Ribosome-binding factor A is a bacterial protein that assists maturation of the small ribosomal subunit. The target came from an unclassified Mesorhizobium, and the sequence used may represent a single domain. Its site spanned a helical region bearing aliphatic side chains and arginines, strands rich in aromatic residues, and adjoining loops.

Target sequence: MVADEKVKSAISKVVRDKIHSGKILNVVVNRDTTTDGDNILNVYVIFDSKNNKIDARETIGITRQVRNNLSEIGEDSFPIFFYVAKSEAGDLAEAK

The starting design was a helical minibinder of 64 residues: MSKKLFEYLLKQLEKEDKKMYETIIEALKKDPSVSSPEEAIEKVLDKYSNNVIAILDAIVSVMQ

Modelled complex:
């Protein structure tokens, strides 16, 4: 039962450390399960960049690093990342 | 554990890019020569969207 704020913080650290080709506006984490009952986190990374893209090279290894950080705080859910440009994000862009 | 999650991720990849899904499945069947999973992703970075690459990164993480 890891607090959602702690999960968000652990994920945000990795994302902000690795992604520099756009400004990270928000990281939104929704708990979910697969149809087979596996626990996942749907992670929406809201970014602002000139071309509505981030450099995909920066995203390689993010899942592994996030899994390591989450495991250290007792969160075993599997993170799945969605990169969403600010222009397409709607209400998701409204975080600090 | 990870076999069902792997299959889920392949289904998500198919939703994002069916052609990429077919390419990954074919590569997994035929070619063990890719020396690391992250190297395989680097070879396709310029061809696919951020979300396709994110799903590939997730698949690589499950396989480790």
């Amino acid at each position: 039962m890891v607090a959602d704020e702690k999960v968000k913080s652990a994920i945000s650290k990795v994302v902000r450390d690795k992604i520099h080709s756009g400004k990270i506006l928000n990281v939104v984490v929704n708990r979910d399960t697969t149809t087979d009952g596996d626990n996942i986190l749907n992670v929406y990374v809201i970014f602002d960049s000139k071309n509505n893209k981030i450099d995909a090279r920066e995203t390689i290894g993010i899942t592994r690093q996030v899994r390591n950080n989450l495991s250290e705080i007792g969160e075993d859910s599997f993170p799945i990342f969605f990169y969403v440009a600010k222009s397409e994000a709607g209400d998701l862009a409204e975080a600090k | 554990m990870s076999k069902k999650l792997f299959e889920y991720l392949l289904k998500q990849l198919e939703k994002e890019d069916k052609k990429m899904y077919e390419t990954i499945i074919e590569a997994l069947k035929k070619d063990p020569s890719v020396s690391s999973p992250e190297e395989a992703i680097e070879k396709v970075l310029d061809k696919y969207s951020n979300n396709v690459i994110a799903i590939l990164d997730a698949i690589v993480s499950v396989m480790q």

All structures were modelled, so every effect on binding described here is a prediction and not a measurement. Each trial altered the best design then available, termed the parent sequence, and substitutions always refer to the binder. The starting design could not be placed reliably on the target.

In the first trial, Ile41 to Leu and Leu45 to Ile in helix 3, with Asn50 to Glu in helix 4, lowered predicted affinity. Neither the parent sequence nor the variant had a dependable binding mode, so contacts could not explain the difference. The starting design was retained.

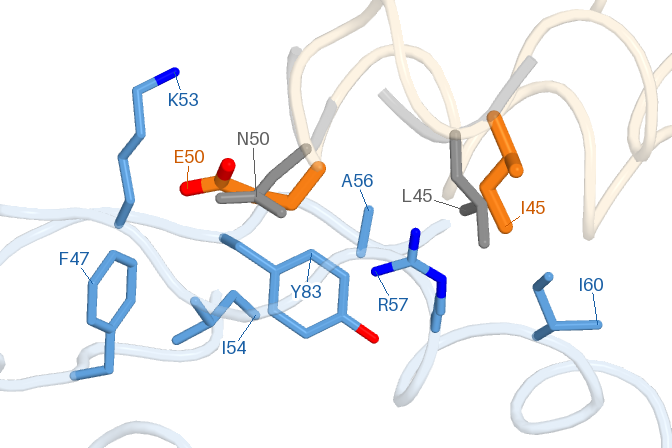
Asn50 to Glu and Leu45 to Ile near target Ile54, Ala56, Arg57, Ile60 and Tyr83, with old side chains gray, new ones orange and target residues blue. Only one of the repeated predictions is pictured each time, with dashes for its possible hydrogen bonds; some don't hold up in repeat predictions, and the text doesn't count them.

When Glu38 to Asp and Leu45 to Tyr in helix 3 were combined with Asp57 to Leu in helix 4, binding was expected to be poorer. The binder's placement remained uncertain, no individual substitution could be blamed, and all three were discarded.

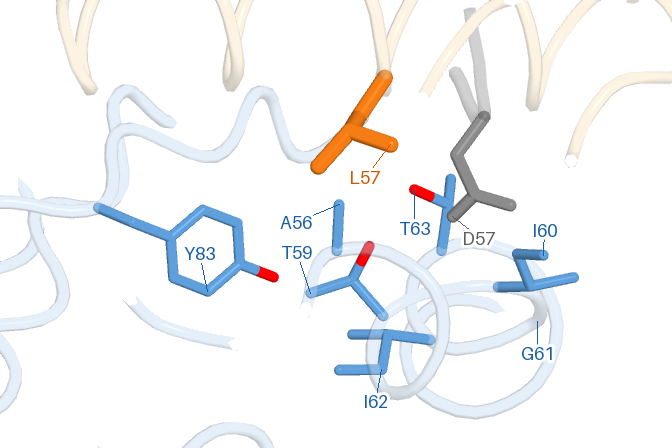
Asp57 to Leu, with target Ile60, Gly61, Ile62 and Thr63.

The Asn50 to Val variant was predicted to bind better and became the parent sequence. The complex was now well defined, with Val50 in helix 4 resting against target Ile54, Ala56 and Tyr83. A small hydrophobic side chain probably suited this largely nonpolar patch better than an amide, which is costly to remove from water.

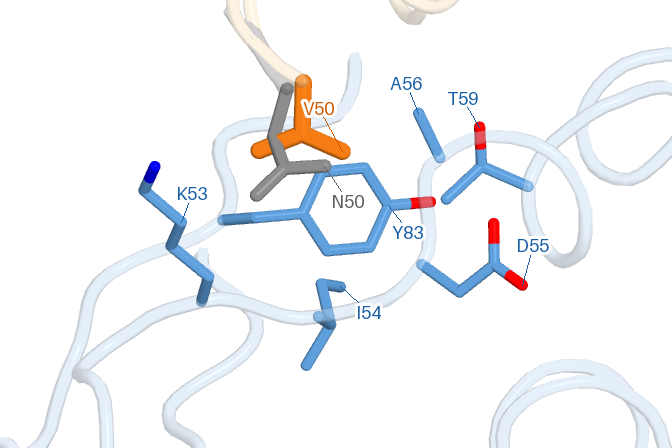
Asn50 to Val, with target Ile54, Ala56 and Tyr83.

For Leu45 to Val in helix 3, the computed binding outlook was positive, and the substitution was kept. Both side chains contacted target Ala56, Arg57 and Ile60, but the neighbouring binder residue Asp46 gained a salt bridge to Arg57. The shorter valine may have allowed the two charges to approach.

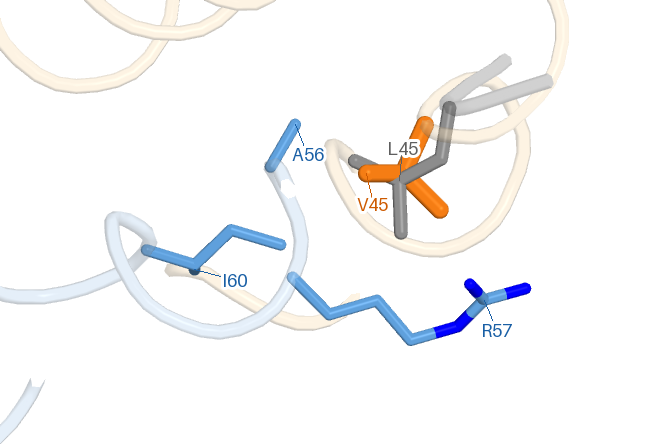
Leu45 to Val, with target Ala56, Arg57 and Ile60.

Following Val52 to Thr, predicted affinity stayed at about the level of the parent sequence. Neither of these similarly shaped side chains in helix 4 made persistent contact with the target, and the substitution was not adopted in this trial.

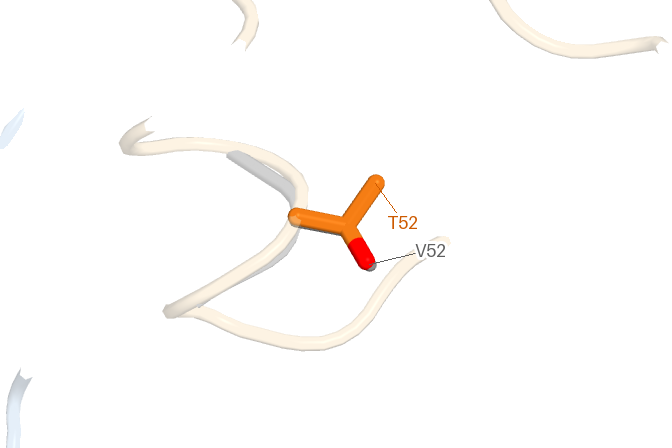
Val52 to Thr, with no target residue close enough to draw.

Together, Ser2 to Asn, Gln12 to Leu and Ser35 to Glu were a predicted improvement and were carried forward. In the binder's N-terminal loop, Ser2 had only grazed target Asp38, whereas Asn2 formed a hydrogen bond to it. In helix 1, Leu12 gained a hydrophobic contact with target Ile80 that glutamine had lacked. Binder loop position 35 remained outside the interface. Either new contact could have contributed, but neither was tested alone.

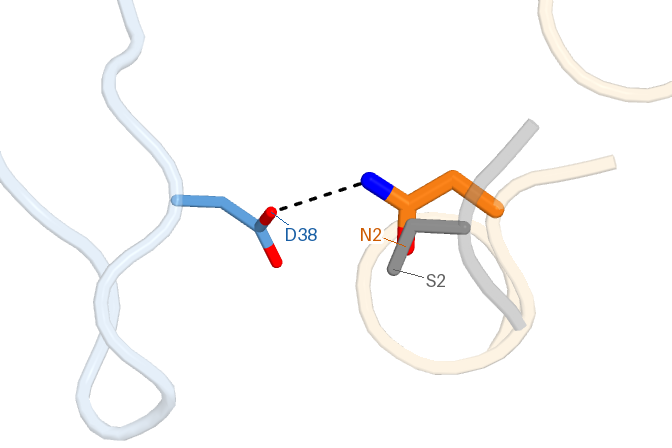
Ser2 to Asn, with target Asp38.

Introducing Asn2 to Tyr, Ile41 to Thr and Glu42 to Asp lowered predicted affinity sharply. The hydrogen bond to target Asp38 disappeared. In helix 3, Thr41 still met target Ile60, but Asp42 only brushed it and Arg57, while binder Glu38 lost both its contact with Ile60 and its salt bridge to target Arg64. The set was rejected, having apparently loosened two separate parts of the interface.

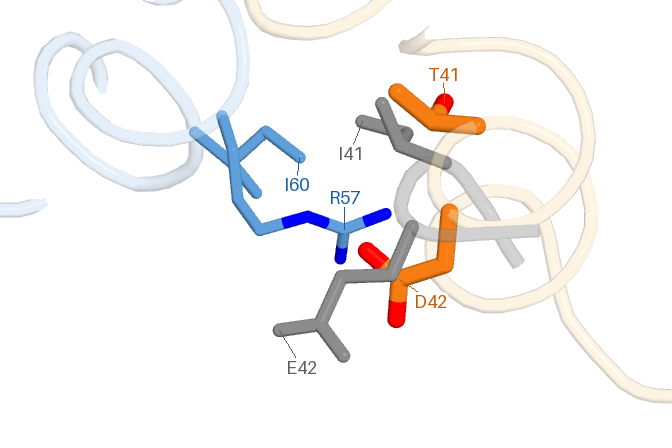
Glu42 to Asp and Ile41 to Thr, with target Arg57 and Ile60.

With Asp46 to Ser, Asn51 to Asp and Asp57 to Glu in place, binding was expected to be weaker, and the parent sequence stood. Ser46 gave up the salt bridge to target Arg57, and Asp51 lost the hydrogen bond to the backbone of target Tyr83. Binder Asp57 had hydrogen-bonded to the target backbone at Gly61, Ile62 and Thr63, and to the Thr63 side chain. Of these bonds, the longer glutamate kept only that to Gly61, suggesting that reach mattered as well as charge, although any of the losses could have caused the decline.

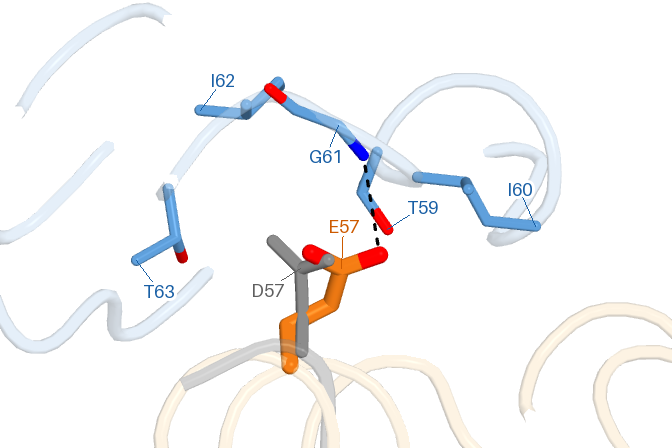
Asp57 to Glu, with target Ile60, Gly61, Ile62 and Thr63.

The variant carrying Leu12 to Ile, Glu42 to Lys and Ala54 to Phe was predicted to bind far worse and was dropped. Ile12 scarcely reached target Ile80, while Lys42 stayed against target Ile60 but brought positive charge to an arginine-rich region. In helix 4, Phe54 added target Phe82 to the alanine's contacts with Phe81 and Tyr83. Poorer packing, repulsion and crowding were all plausible causes.

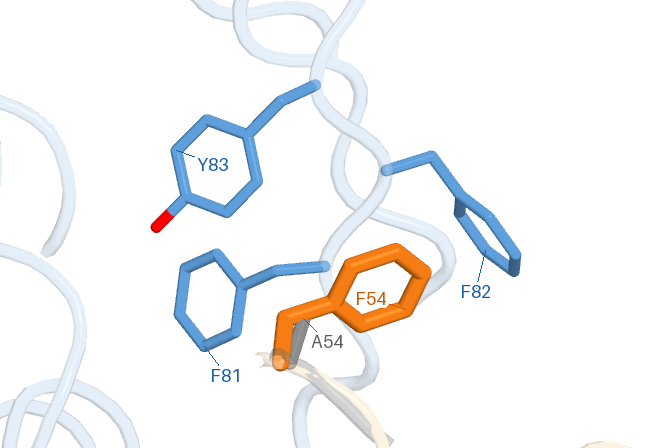
Ala54 to Phe, with target Phe81, Phe82 and Tyr83.

For Val50 to Phe, the modelled binding outlook was negative, so valine remained. The ring kept the contacts with target Ile54, Ala56 and Tyr83 and extended to Phe47 and Lys53, but binder Ala54 lost touch with target Phe81. The extra bulk may have displaced helix 4, implying that this patch favoured a compact hydrophobic residue.

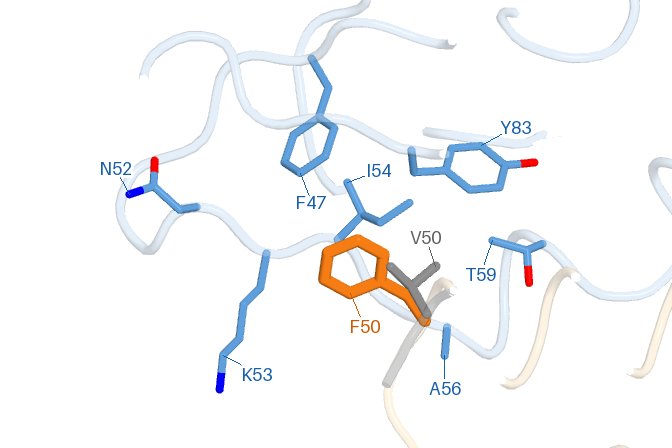
Val50 to Phe, with target Phe47, Lys53, Ile54, Ala56 and Tyr83.

After Lys4 to Glu, Leu9 to Phe and Asp46 to Ile, predicted affinity fell far below that of the parent sequence. The variant had no reliable placement and was discarded. Previously, Lys4 in helix 1 had lain against target Asp36, Leu9 against target Phe78 and Ile80, and Asp46 had paired with target Arg57. Like charges, added bulk and removal of the salt bridge could each have contributed.

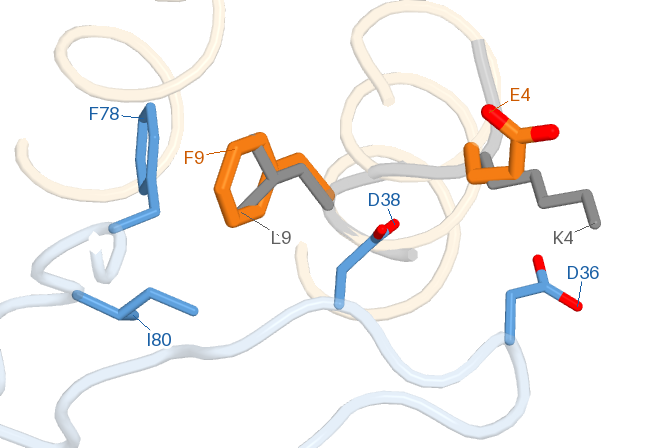
Leu9 to Phe and Lys4 to Glu, with target Asp36, Asp38, Phe78 and Ile80.

Glu42 to Asp alone was predicted to make little difference and was not retained. The shorter acid exchanged packing against target Ile60 for a salt bridge to target Arg57, perhaps an even trade. This substitution was therefore unlikely to explain by itself the large loss seen when it accompanied Asn2 to Tyr and Ile41 to Thr.

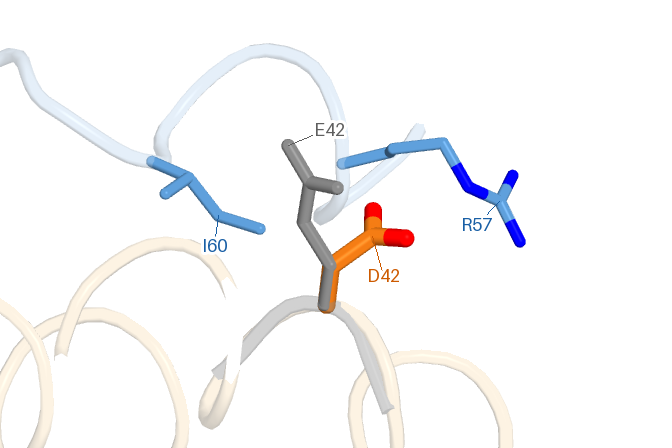
Glu42 to Asp, with target Arg57 and Ile60.

Changing Asn51 to Tyr in helix 4 left predicted affinity essentially unchanged, and asparagine stayed. The hydrogen bond to the backbone of target Tyr83 gave way to contact with target Phe82, while binder Ala54 separated from target Phe81. The new aromatic packing may have roughly offset these losses.

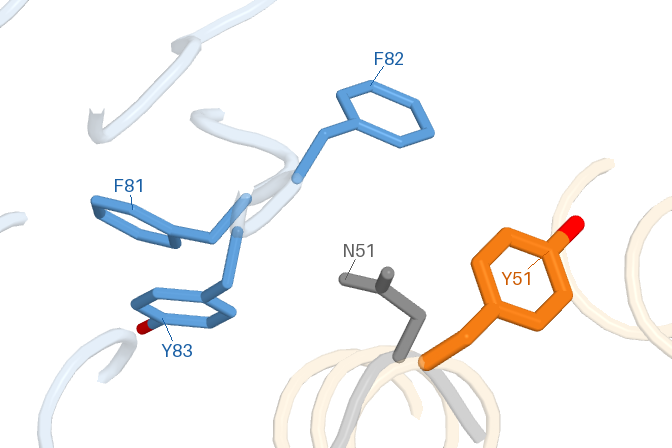
Asn51 to Tyr, with target Phe81, Phe82 and Tyr83.

When Asp57 to Pro was made, binding was expected to be far poorer, and the variant was rejected. The aspartate had lain against target Ile60 and Gly61 and hydrogen-bonded to the segment from Gly61 to Thr63; with proline, no well-defined complex emerged. Proline lacks the carboxylate and also tends to disrupt helices, so the effect could have reflected both lost bonds and distortion of helix 4.

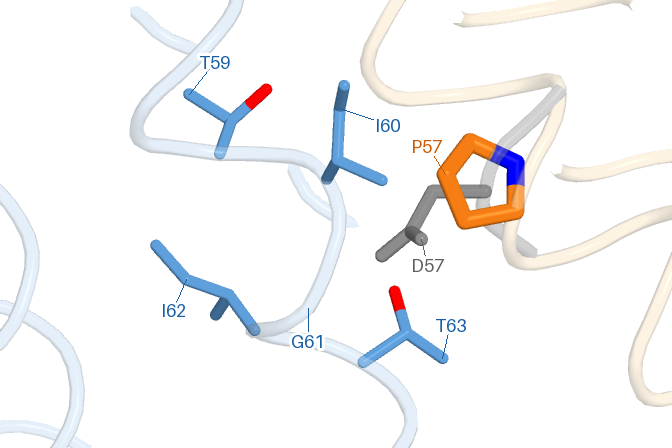
Asp57 to Pro, with target Ile60, Gly61, Ile62 and Thr63.

The Val52 to Thr variant, made again on the newer parent sequence, was predicted to bind better and was kept. Position 52 still made no lasting contact with the target, so the contacts explained neither the gain nor its absence in the earlier trial.

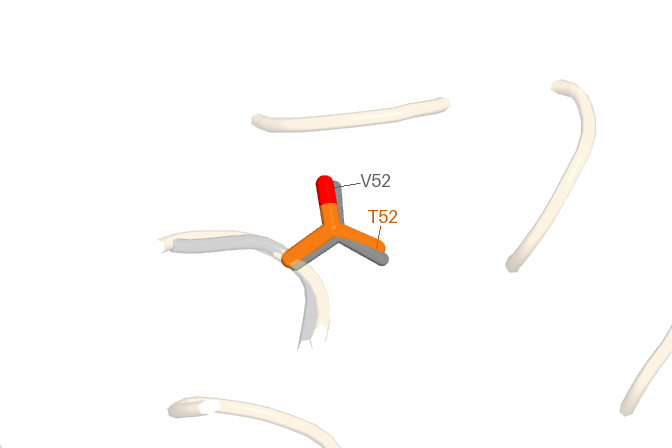
Val52 to Thr, with no target residue within drawing distance.

For Ala58 to Phe in helix 4, the computed binding outlook was strongly negative, and alanine was retained. Alanine had contacted target Phe78, and the ring also reached Thr63 and Ile80, while binder Ser61 gained contact with target Arg64. However, binder Tyr8 lost its packing against target Thr34, Ile40 and Ile80. The large ring probably competed with helix 1 for space on the target strands.

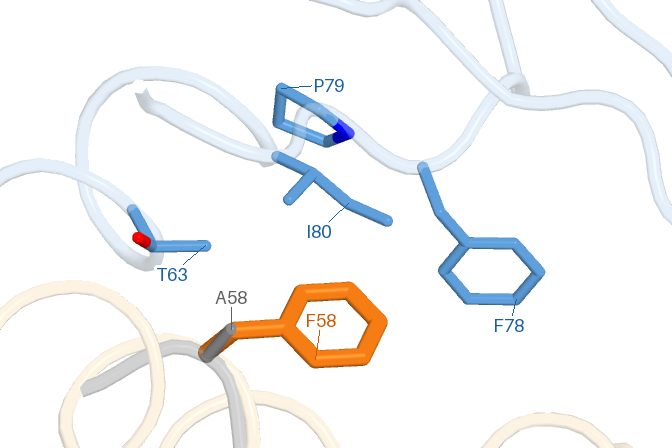
Ala58 to Phe, with target Thr63, Phe78, Pro79 and Ile80.

Following Phe6 to Leu in helix 1 and Lys19 to Glu in helix 2, predicted affinity increased, and both entered the parent sequence. Neither position engaged the target consistently before or after. An effect on the binder's own packing or charge was possible, but the contacts offered no explanation.

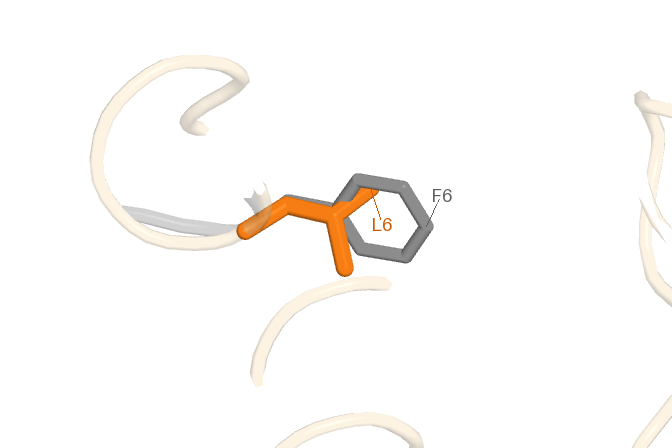
Phe6 to Leu, with no target residue near enough to show.

Ala27 to Glu in helix 2 was a predicted setback and was not kept. Neither side chain formed a stable contact with the target, which left the decline unexplained.

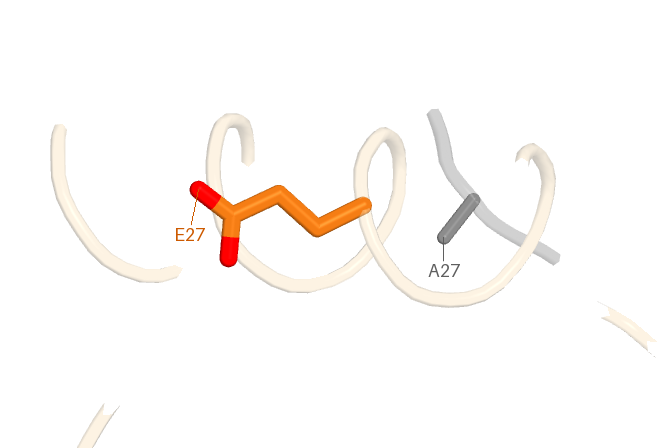
Ala27 to Glu, with the old binder superimposed on the new pose and no target residue close enough to draw.

Combining Leu5 to Ile, Ile25 to Val and Val62 to Asn kept predicted affinity about the same, and the parent sequence stood. Ile5 in helix 1 preserved the contact with target Phe78 and added target Asp38, while position 25 in helix 2 stayed outside the interface. Asn62 lay against Phe78 as valine had, suggesting some tolerance of polarity at the end of helix 4.

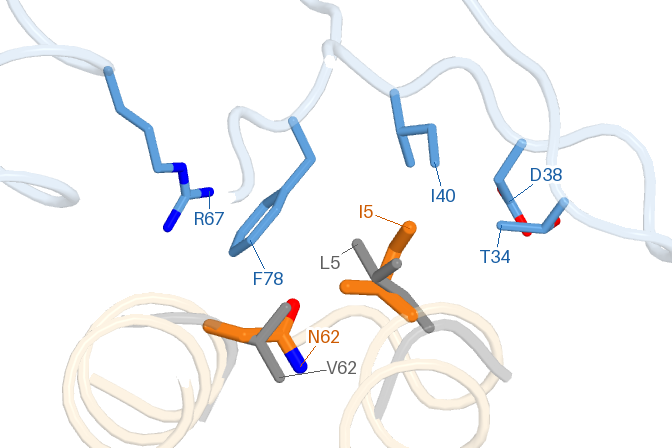
Leu5 to Ile and Val62 to Asn, with target Asp38, Ile40, Arg67 and Phe78.

The best design overall carried Ser2 to Asn, Phe6 to Leu, Gln12 to Leu, Lys19 to Glu, Ser35 to Glu, Leu45 to Val, Asn50 to Val and Val52 to Thr. It had a confidently modelled interface and was predicted to bind far better than the starting design.

Final sequence: MNKKLLEYLLKLLEKEDKEMYETIIEALKKDPSVESPEEAIEKVVDKYSVNTIAILDAIVSVMQ

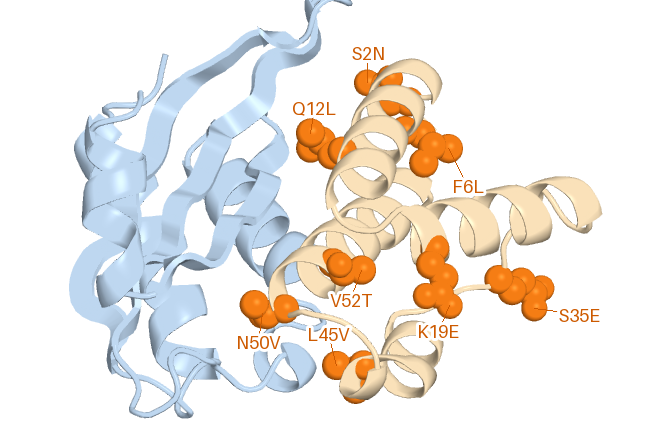
The final complex, with the target pale blue, the binder pale orange and side chains that differ from the start shown as orange spheres.

The predictions favoured compact hydrophobic residues against the target's helical region. Binder Val50, beside target Ile54, Ala56 and Tyr83, and binder Val45, beside target Ala56, Arg57 and Ile60, were each supported by a single substitution. On the strands, binder Leu5, Tyr8, Leu9 and Leu12 covered the surface around target Phe78 and Ile80, while the small binder residues Ala54 and Ala58 lay against aromatic side chains.

The favoured polar contacts centred on binder Asp57, whose short acidic side chain appeared well matched to the target backbone from Gly61 to Thr63. Binder Glu38 and Asp46 paired with target Arg64 and Arg57, respectively, and binder Asn2 hydrogen-bonded to target Asp38, although none of these three was varied alone. Binder positions 42 and 51 each tolerated an alternative. The predictions argued against proline at position 57 and phenylalanine at 50 or 58, and less conclusively against phenylalanine at 9 or 54. At both 50 and 58, the larger side chain touched more of the target but cost contacts elsewhere and lowered predicted affinity.